The target is Copper resistance protein C, from Pseudomonadota.

Target sequence: MAILALAVSINASAHAILTDSTPKPNGSVPAGHLALMLKYNSKIDQARSRLILIAPDKSETPLAITANTGKPNELDSAADLKPGAYTIRWQALALDGHITRGDLPFTVTAAP

Starting nanobody, numbered sequentially along the chain: EVQLVESGGGLVQAGGSLRLSCVASGITIGNRVMAWYRQPPGNERDWVATIKGSSTRYADSVKGRFTVSRDNAKNTLYLQMNSLEPEDTATYYCWDQKDNIWGQGTLVTVSS

Modelled complex:
């Protein structure tokens, strides 16, 4: 009986995929101090990943990432935001060295 | 049904103190980003304070005078307001960032 060992490693697709976020994609949040969270399907290098905030006037500002060793699949940040349309351009470095990029658009509204 | 219910507002003299409560039902606030906002008469609703885990942030106008905290066993968010000024007169609202839920507000009036 020949056993065909599966030689293909499951880790061939190690790209970080965004699975949850605050704000939600295309979501709406009130102006003020906003906690930002991007959650991925795999562990990420929080120190080497990047978040860039794109403001309504198209200016770009790096967001500081808060280290969170208890949640190694998350990028945590925060920002003080006025009303307008924003995008977080994210770059996640998976622990195996793969880099994944994406955009997280959201709207900041005046608080009701 | 998810609800946030604020209480503890009232009339207080300048220099006084007041503690507001926000009791949550239908959600558990202990792992959520929660915030206080206020709406002065005839003005827009402005951000006051945010709590995420053990981390807190404050608007410049209230730093050193206000403290946000929570009691997870009572599922309650607090705002301790000290050294109150007439400019602190507003309706105060609590907010749950995850589900974008607001309370109905509690009025604080600070007389000179």
């Amino acid at each position: 009986m020949a056993i065909l060992a599966l030689a293909v490693s499951i880790n061939a697709s190690a790209h970080a995929i965004l699975t949850d976020s605050t704000p939600k994609p295309n979501g709406s949040v009130p102006a003020g101090h906003l906690a930002l969270m991007l959650k991925y399907n795999s562990k990420i290098d929080q120190a080497r990943s990047r978040l860039i905030l794109i403001a309504p006037d198209k200016s770009e500002t790096p967001l500081a990432i808060t280290a969170n060793t208890g949640k190694p699949n998350e990028l945590d940040s925060a920002a003080d935001l006025k009303p307008g349309a924003y995008t977080i351009r994210w770059q996640a470095l998976a622990l195996d060295g793969h880099i994944t990029r994406g955009d997280l658009p959201f709207t900041v509204t005046a608080a009701p | 049904e998810v609800q946030l219910v604020e209480s503890g507002g009232g009339l207080v003299q300048a220099g006084g103190s007041l503690r507001l409560s926000c009791v949550a039902s239908g959600i558990t606030i202990g792992n959520r980003v929660m915030a206080w906002y206020r709406q002065p008469p005839g003005n827009e609703r402005d951000w006051v304070a945010t709590i995420k885990g053990s981390s807190t942030r404050y608007a410049d106008s209230v730093k050193g005078r206000f403290t946000v905290s929570r009691d997870n066993a009572k599922n309650t968010l607090y705002l301790q307001m000290n050294s109150l000024e007439p400019e602190d007169t507003a309706t105060y609202y609590c907010w749950d960032q995850k589900d974008n839920i607001w309370g109905q507000g509690t009025l604080v009036t600070v007389s000179s």

All structures and effects on binding described here are a model's predictions, presumably reasonable guesses but not measurements.

The substitution Q97M was predicted to weaken binding to the target greatly. In the starting design, Gln97 in the binder's CDR3 lay against the target's Thr22 and Ala35 and hydrogen-bonded to the Ala35 backbone. With methionine, the binder could not be placed reliably. Methionine has a similar reach but lacks the amide, so the lost hydrogen bond was a likely cause.

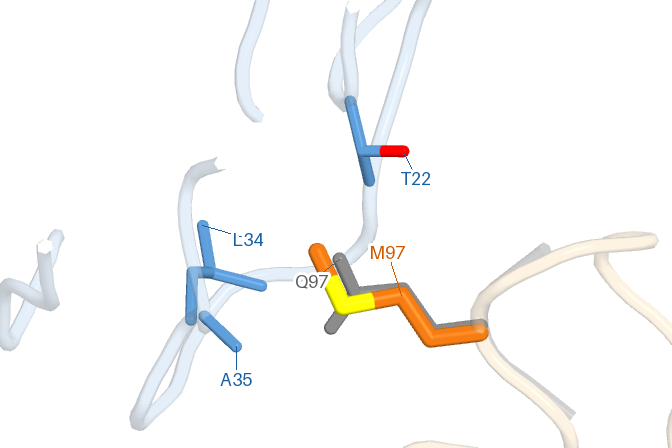
Q97M is shown with the target's Thr22, Leu34 and Ala35, with the old side chain in gray, the new one in orange and target residues in blue. The close-ups each come from a single predicted structure, whose polar contacts are dashed; the description keeps to bonds found in a majority of the models.

The next mutant, W95L in CDR3, was predicted to bind about as tightly as the running best, still the starting design. Trp95 had covered the target's Pro30 and Leu34, whereas the smaller leucine reached only Pro30. Elsewhere, the binder's Gln97 picked up Leu34, its Lys52 hydrogen-bonded to the target's Leu36 backbone, and its Lys98 formed a salt bridge with the target's Asp20. These gains may have offset the loss, but the substitution was not kept.

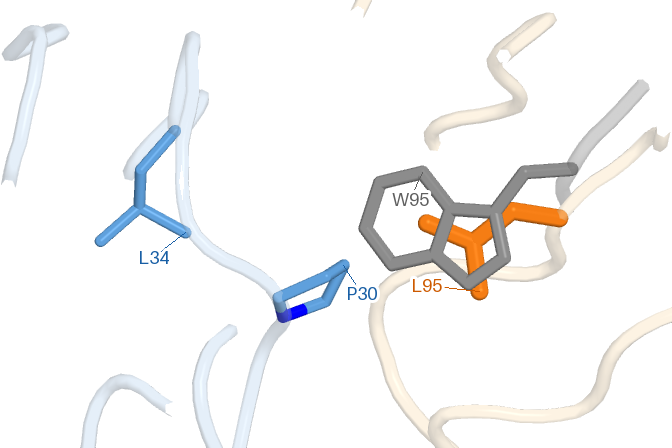
W95L is shown with the target's Pro30 and Leu34.

With Q97Y in place, the target was predicted to be engaged far worse than by the running best. The glutamine's contacts with the target's Thr22 and Ala35 gave way to an uncertain binding arrangement. Tyrosine can form hydrogen bonds, but its hydroxyl sits at the end of a bulky, rigid ring and probably could not stand in for the amide.

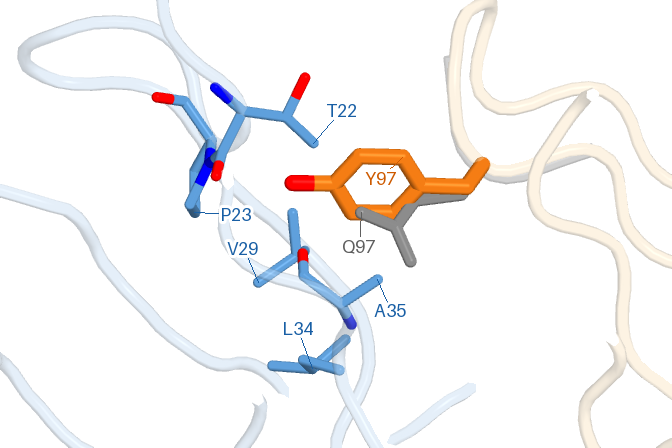
Q97Y is laid onto the earlier design's pose, with the target's Thr22, Pro23, Val29, Leu34 and Ala35.

When T50V was modeled, the complex was destabilized. Thr50 in the binder's CDR2 had rested against the target's His33, while valine only grazed it. The two side chains are nearly the same shape, with a methyl in valine replacing the hydroxyl of threonine. That pointed to the hydroxyl as the useful feature beside this polar ring.

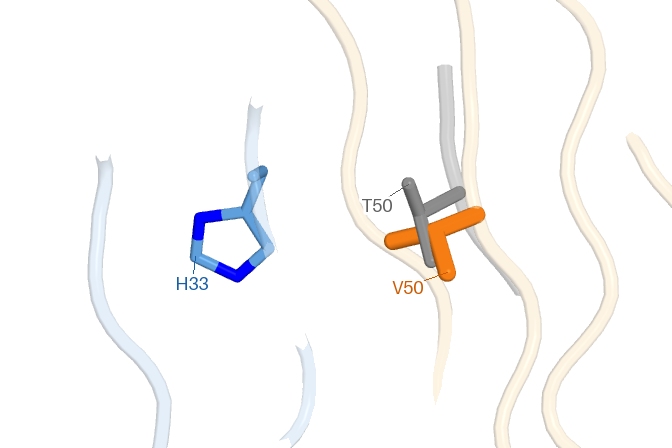
T50V is shown with the target's His33.

R57L, also in CDR2, sharply weakened predicted binding. The binder's Arg57 had lain against the target's His33, and the leucine mutant had no dependable position on the target. Leucine's forked end may have been a poor match for the histidine ring, although the contacts did not establish a cause.

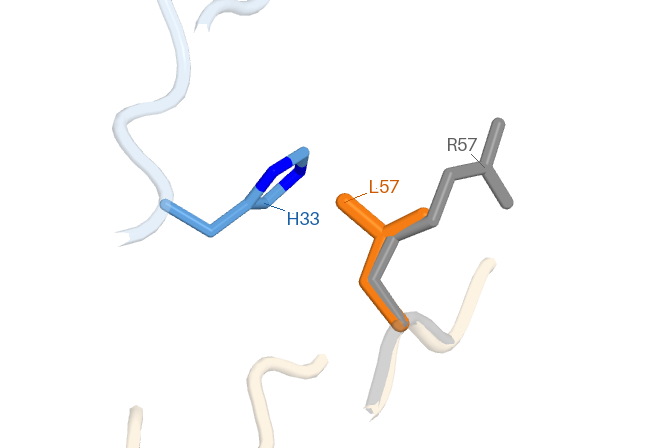
R57L is laid onto the earlier design's pose, with the target's His33.

The K52R mutant was expected to be about as tight a binder as the running best. Lys52 in CDR2 had only brushed the target's Ala35 and Asp76. Arginine pressed against both, formed a salt bridge with Asp76 and hydrogen-bonded to the backbone of the target's Leu36 and Ser77. The richer contacts brought no clear gain, perhaps because ordering a long, charged side chain and stripping away its water carries a cost. Lysine stayed.

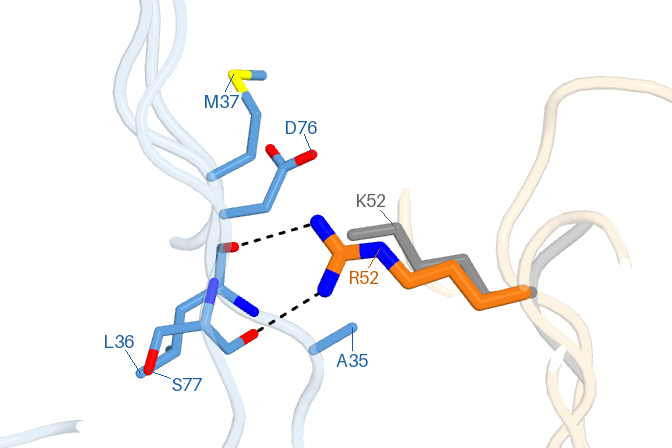
K52R is shown with the target's Ala35, Leu36, Met37, Asp76 and Ser77.

With Q97L, the modeled binder engaged the target much worse than the running best did. As with methionine and tyrosine, no trustworthy arrangement emerged, and leucine had no way to reproduce the hydrogen bond from Gln97 to the target's Ala35 backbone. Flexible, aromatic and branched replacements had now all fared badly, suggesting that the site depended on a well-placed amide.

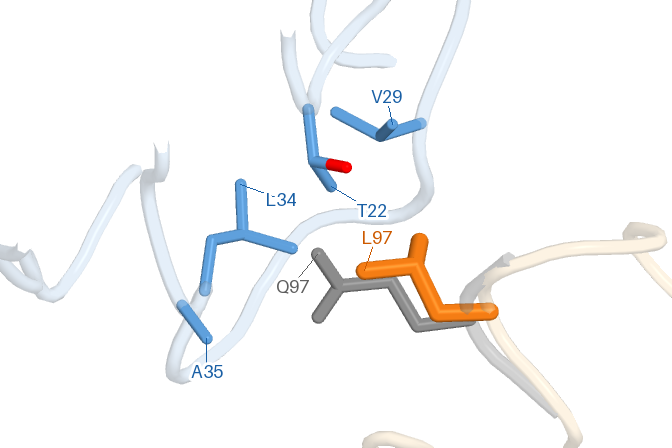
Q97L is laid onto the earlier design's pose, with the target's Thr22, Val29, Leu34 and Ala35.

Modeling R57I left the stability of the complex essentially unaffected, and the substitution was not adopted. Isoleucine leaned on the target's His33 just as arginine had, so a positive charge was apparently dispensable. Isoleucine and leucine differ only in where they branch, and their contrasting outcomes suggested that shape mattered here more than hydrophobicity.

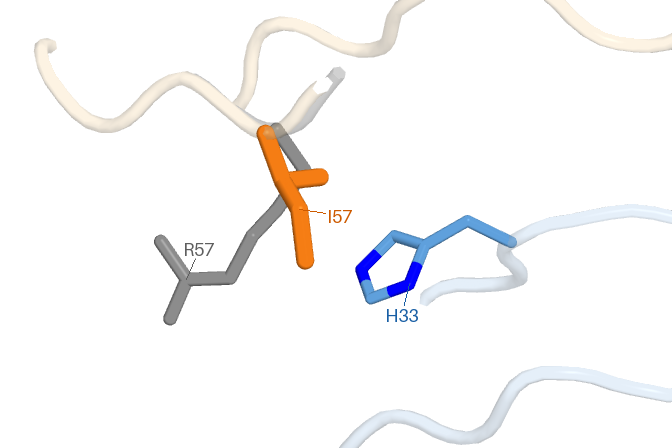
R57I is shown with the target's His33.

R57H was predicted to strengthen binding, and this mutant became the running best. The binder's residue 57 sat against the target's His33 both before and after, so no new partner accounted for the gain. A compact, polar ring may have fitted the target's own ring well, with less flexibility to lose than arginine.

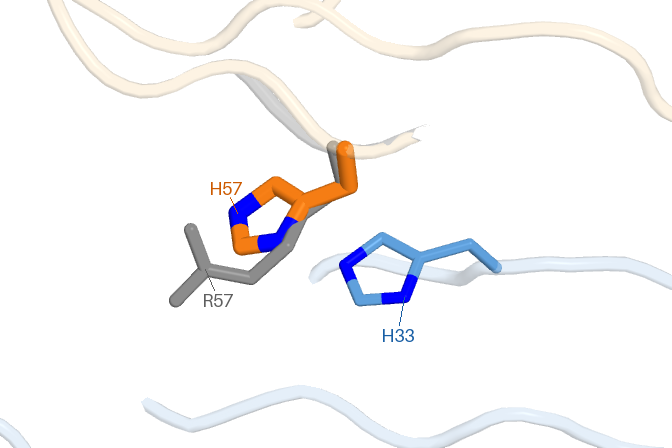
R57H is shown with the target's His33.

Adding N100Q in CDR3 gave a tighter predicted binder than the running best. Asn100 had made no persistent contact with the target. Glutamine, longer by a methylene, hydrogen-bonded to the backbone of the target's Ser28 and lay against its Val29. The binder's Thr50 also gained a hydrogen bond to the target's His33 backbone. The extra length plausibly brought the amide within reach of the strand, and N100Q was carried forward with R57H.

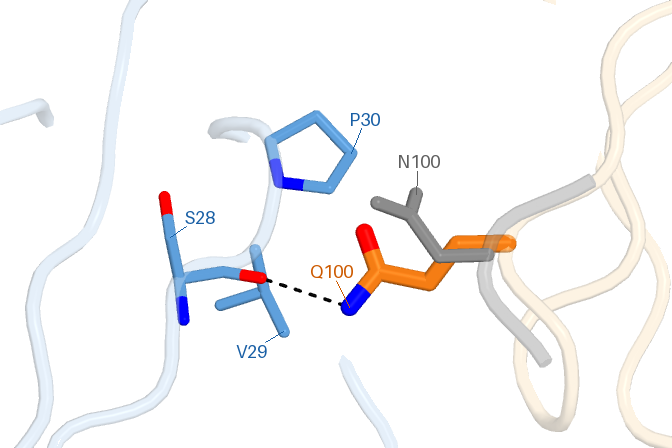
N100Q is shown with the target's Ser28, Val29 and Pro30.

With W95V in place, predicted engagement of the target fell far below that of the running best. The binder's tryptophan had spanned the target's Pro30 and Leu34, and with valine the model found no convincing placement. Leucine had been tolerated in the starting design, but the shorter valine probably left too much of this nonpolar patch uncovered.

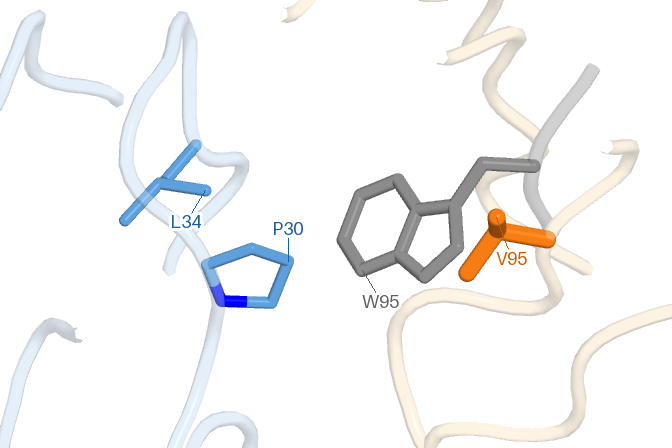
W95V is shown with the target's Pro30 and Leu34.

When K52I was modeled, the complex was stabilized. Lysine's glancing contacts with the target's Ala35 and Asp76 were replaced by isoleucine seated against Ala35, and the binder's Gln97 gained contact with the target's Leu34. Arginine had also reached Ala35 without a clear benefit, so the advantage may have come from covering the alanine's methyl with a compact, uncharged group. K52I joined R57H and N100Q in the running best.

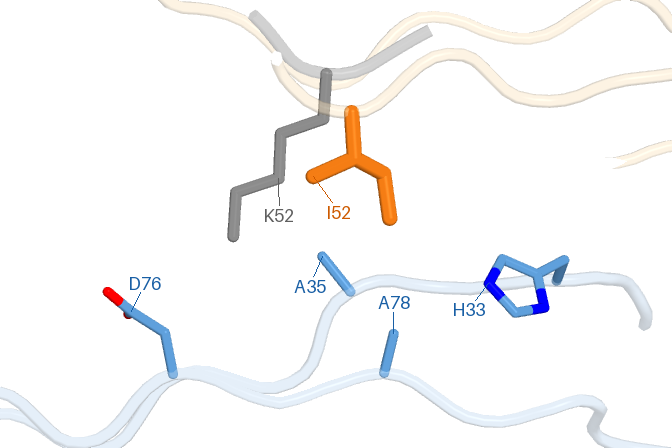
K52I is shown with the target's His33, Ala35, Asp76 and Ala78.

H57L was predicted to weaken binding severely. In the running best, the binder's His57 now hydrogen-bonded to the target's His33 as well as touching it. Leucine kept the contact but lost the bond. That loss was unlikely to be the whole explanation, since isoleucine, which cannot make the bond either, had been tolerated earlier. Leucine had now fared badly here in two backgrounds.

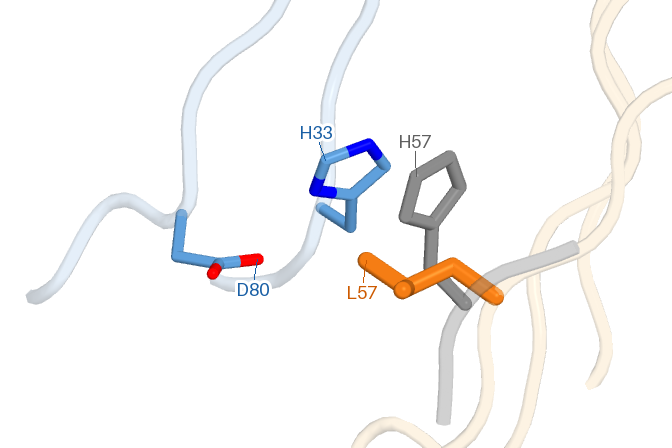
H57L is shown with the target's His33 and Asp80.

The I52Q mutant came out as a looser predicted binder than the running best. Glutamine only skimmed the target's Ala35, where isoleucine had sat firmly, and the binder's Gln97 lost its contact with the target's Leu34. This undid what K52I had gained at the interface and supported the idea that the site favored a nonpolar side chain.

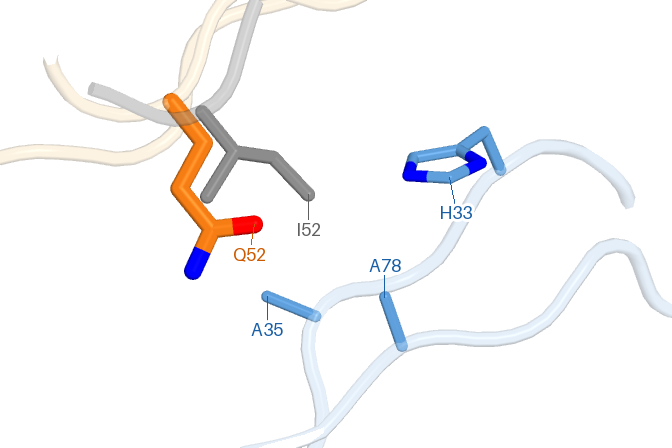
I52Q is shown with the target's His33, Ala35 and Ala78.

With I52H, the target was again predicted to be engaged worse than by the running best. Histidine made only slight contact with the target's Ala35, although this time no loss appeared elsewhere. Its flat, polar ring was probably a poorer partner for a methyl group than isoleucine's branched hydrocarbon, and isoleucine was retained.

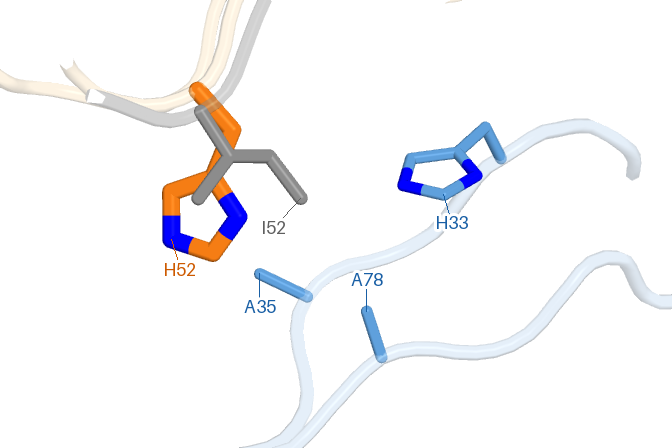
I52H is shown with the target's His33, Ala35 and Ala78.

When the reversion H57R was modeled, the complex was about as stable as before. Arginine preserved both the contact and the hydrogen bond with the target's His33, and it extended to form a salt bridge with the target's Asp80. As at position 52, a new salt bridge brought no clear gain. Histidine was kept, though its earlier advantage over arginine seemed to depend on the rest of the binder.

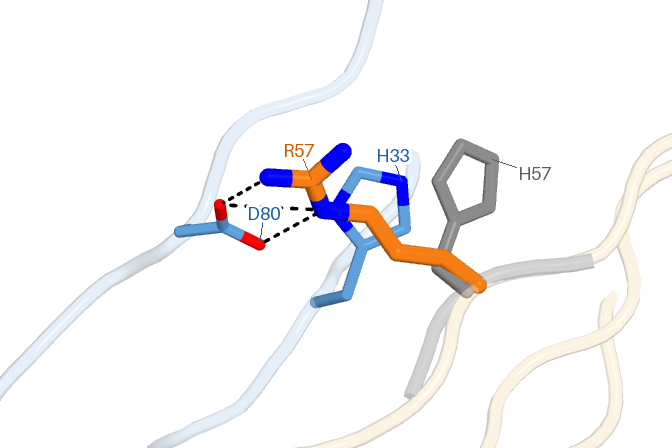
H57R is shown with the target's His33 and Asp80.

W95H greatly weakened predicted binding. Histidine still touched the target's Pro30 but no longer reached its Leu34, and the binder's Gln100 lost its hydrogen bond to the target's Ser28 backbone. Leucine had also given up Leu34, but it was nonpolar and came with compensating contacts. A small, polar ring probably suited this patch poorly and may have disturbed the neighboring part of CDR3.

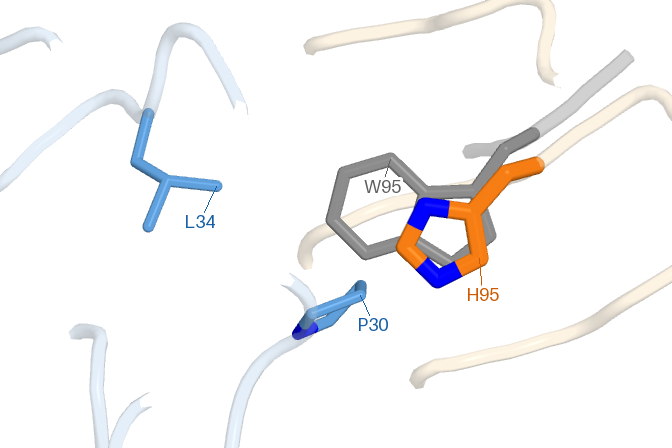
W95H is shown with the target's Pro30 and Leu34.

The H57F mutant was predicted to bind about as tightly as the running best and did not replace it. Phenylalanine stayed against the target's His33 without histidine's hydrogen bond, so that bond appeared to be optional. A flat aromatic face may have made up for it in a way that leucine could not.

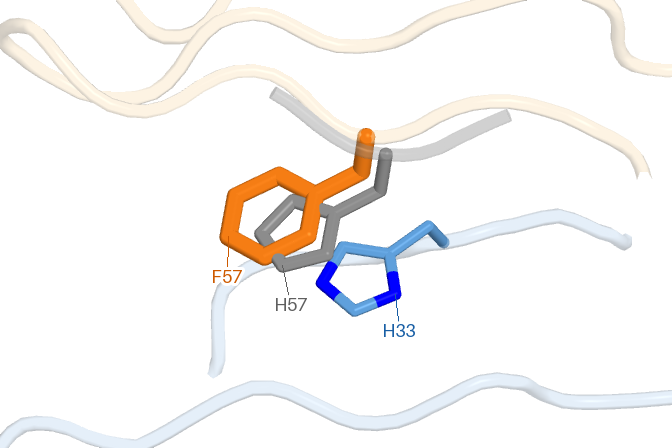
H57F is shown with the target's His33.

With Q100R in place, the target was predicted to be held less well than by the running best. The binder's Gln100 had hydrogen-bonded to the target's Ser28 backbone and touched its Val29, whereas arginine made no lasting contact. Together with the result for the shorter asparagine, this suggested that the site called for a neutral amide of the right length, and glutamine stayed.

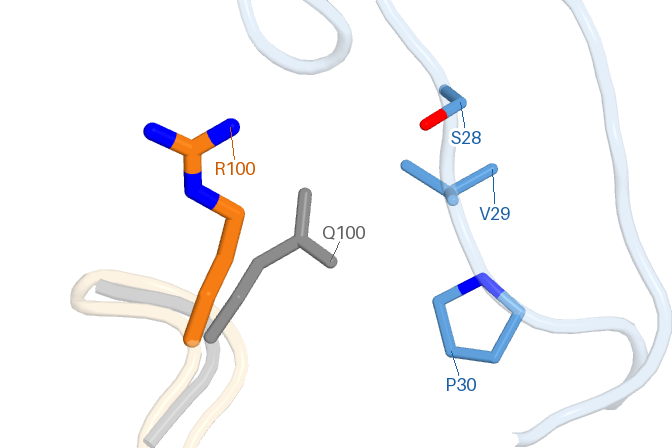
Q100R is shown with the target's Ser28, Val29 and Pro30.

The best design overall combined K52I, R57H and N100Q. It had a confidently modeled interface and was predicted to bind far better than the starting nanobody.

Final sequence: EVQLVESGGGLVQAGGSLRLSCVASGITIGNRVMAWYRQPPGNERDWVATIIGSSTHYADSVKGRFTVSRDNAKNTLYLQMNSLEPEDTATYYCWDQKDQIWGQGTLVTVSS

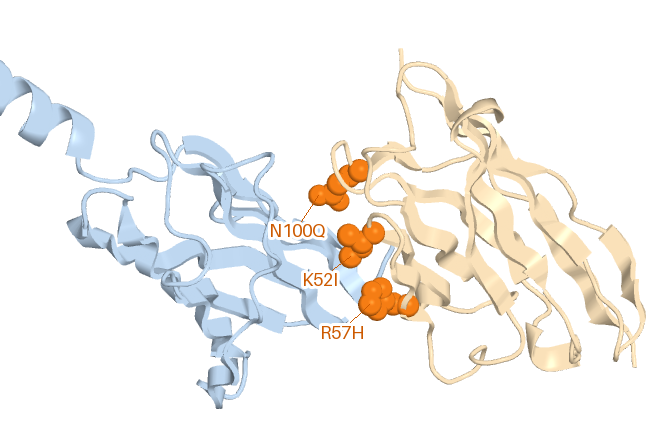
The whole final complex is shown with the target in pale blue, the binder in pale orange and the side chains that differ from the start as orange spheres.

Taken together, the predictions favored a binder that covered the target's stretch from Ser28 to Ala35, with nonpolar groups on its hydrophobic side chains and neutral polar groups on its backbone. In CDR3, they favored glutamine at position 97 for the target's Ala35 backbone, glutamine at 100 for the Ser28 backbone and Val29, and tryptophan at 95 over Pro30 and Leu34, with leucine tolerated there in the starting design. In CDR2, they favored isoleucine at 52 against the target's Ala35 and threonine at 50 beside its His33. Position 57, also against His33, was more permissive: histidine was retained, but arginine and phenylalanine did about as well in the final background.

The rest of the modeled interface came from the binder's Val33 on the target's Ala35, its Trp47 on Gly32 and His33, and its Tyr37, Arg45 and Trp102 around Pro30, Ala31, Ala111 and Pro112. None of these binder residues was varied, so their preferences remained untested.

The predictions argued against methionine, leucine or tyrosine at binder position 97, valine or histidine at 95, valine at 50, glutamine or histidine at 52, leucine at 57 and arginine at 100. Salt bridges to the target's Asp76 or Asp80 offered no clear advantage. The modeled gains came instead from uncharged side chains whose size and shape appeared to suit the surface in front of them.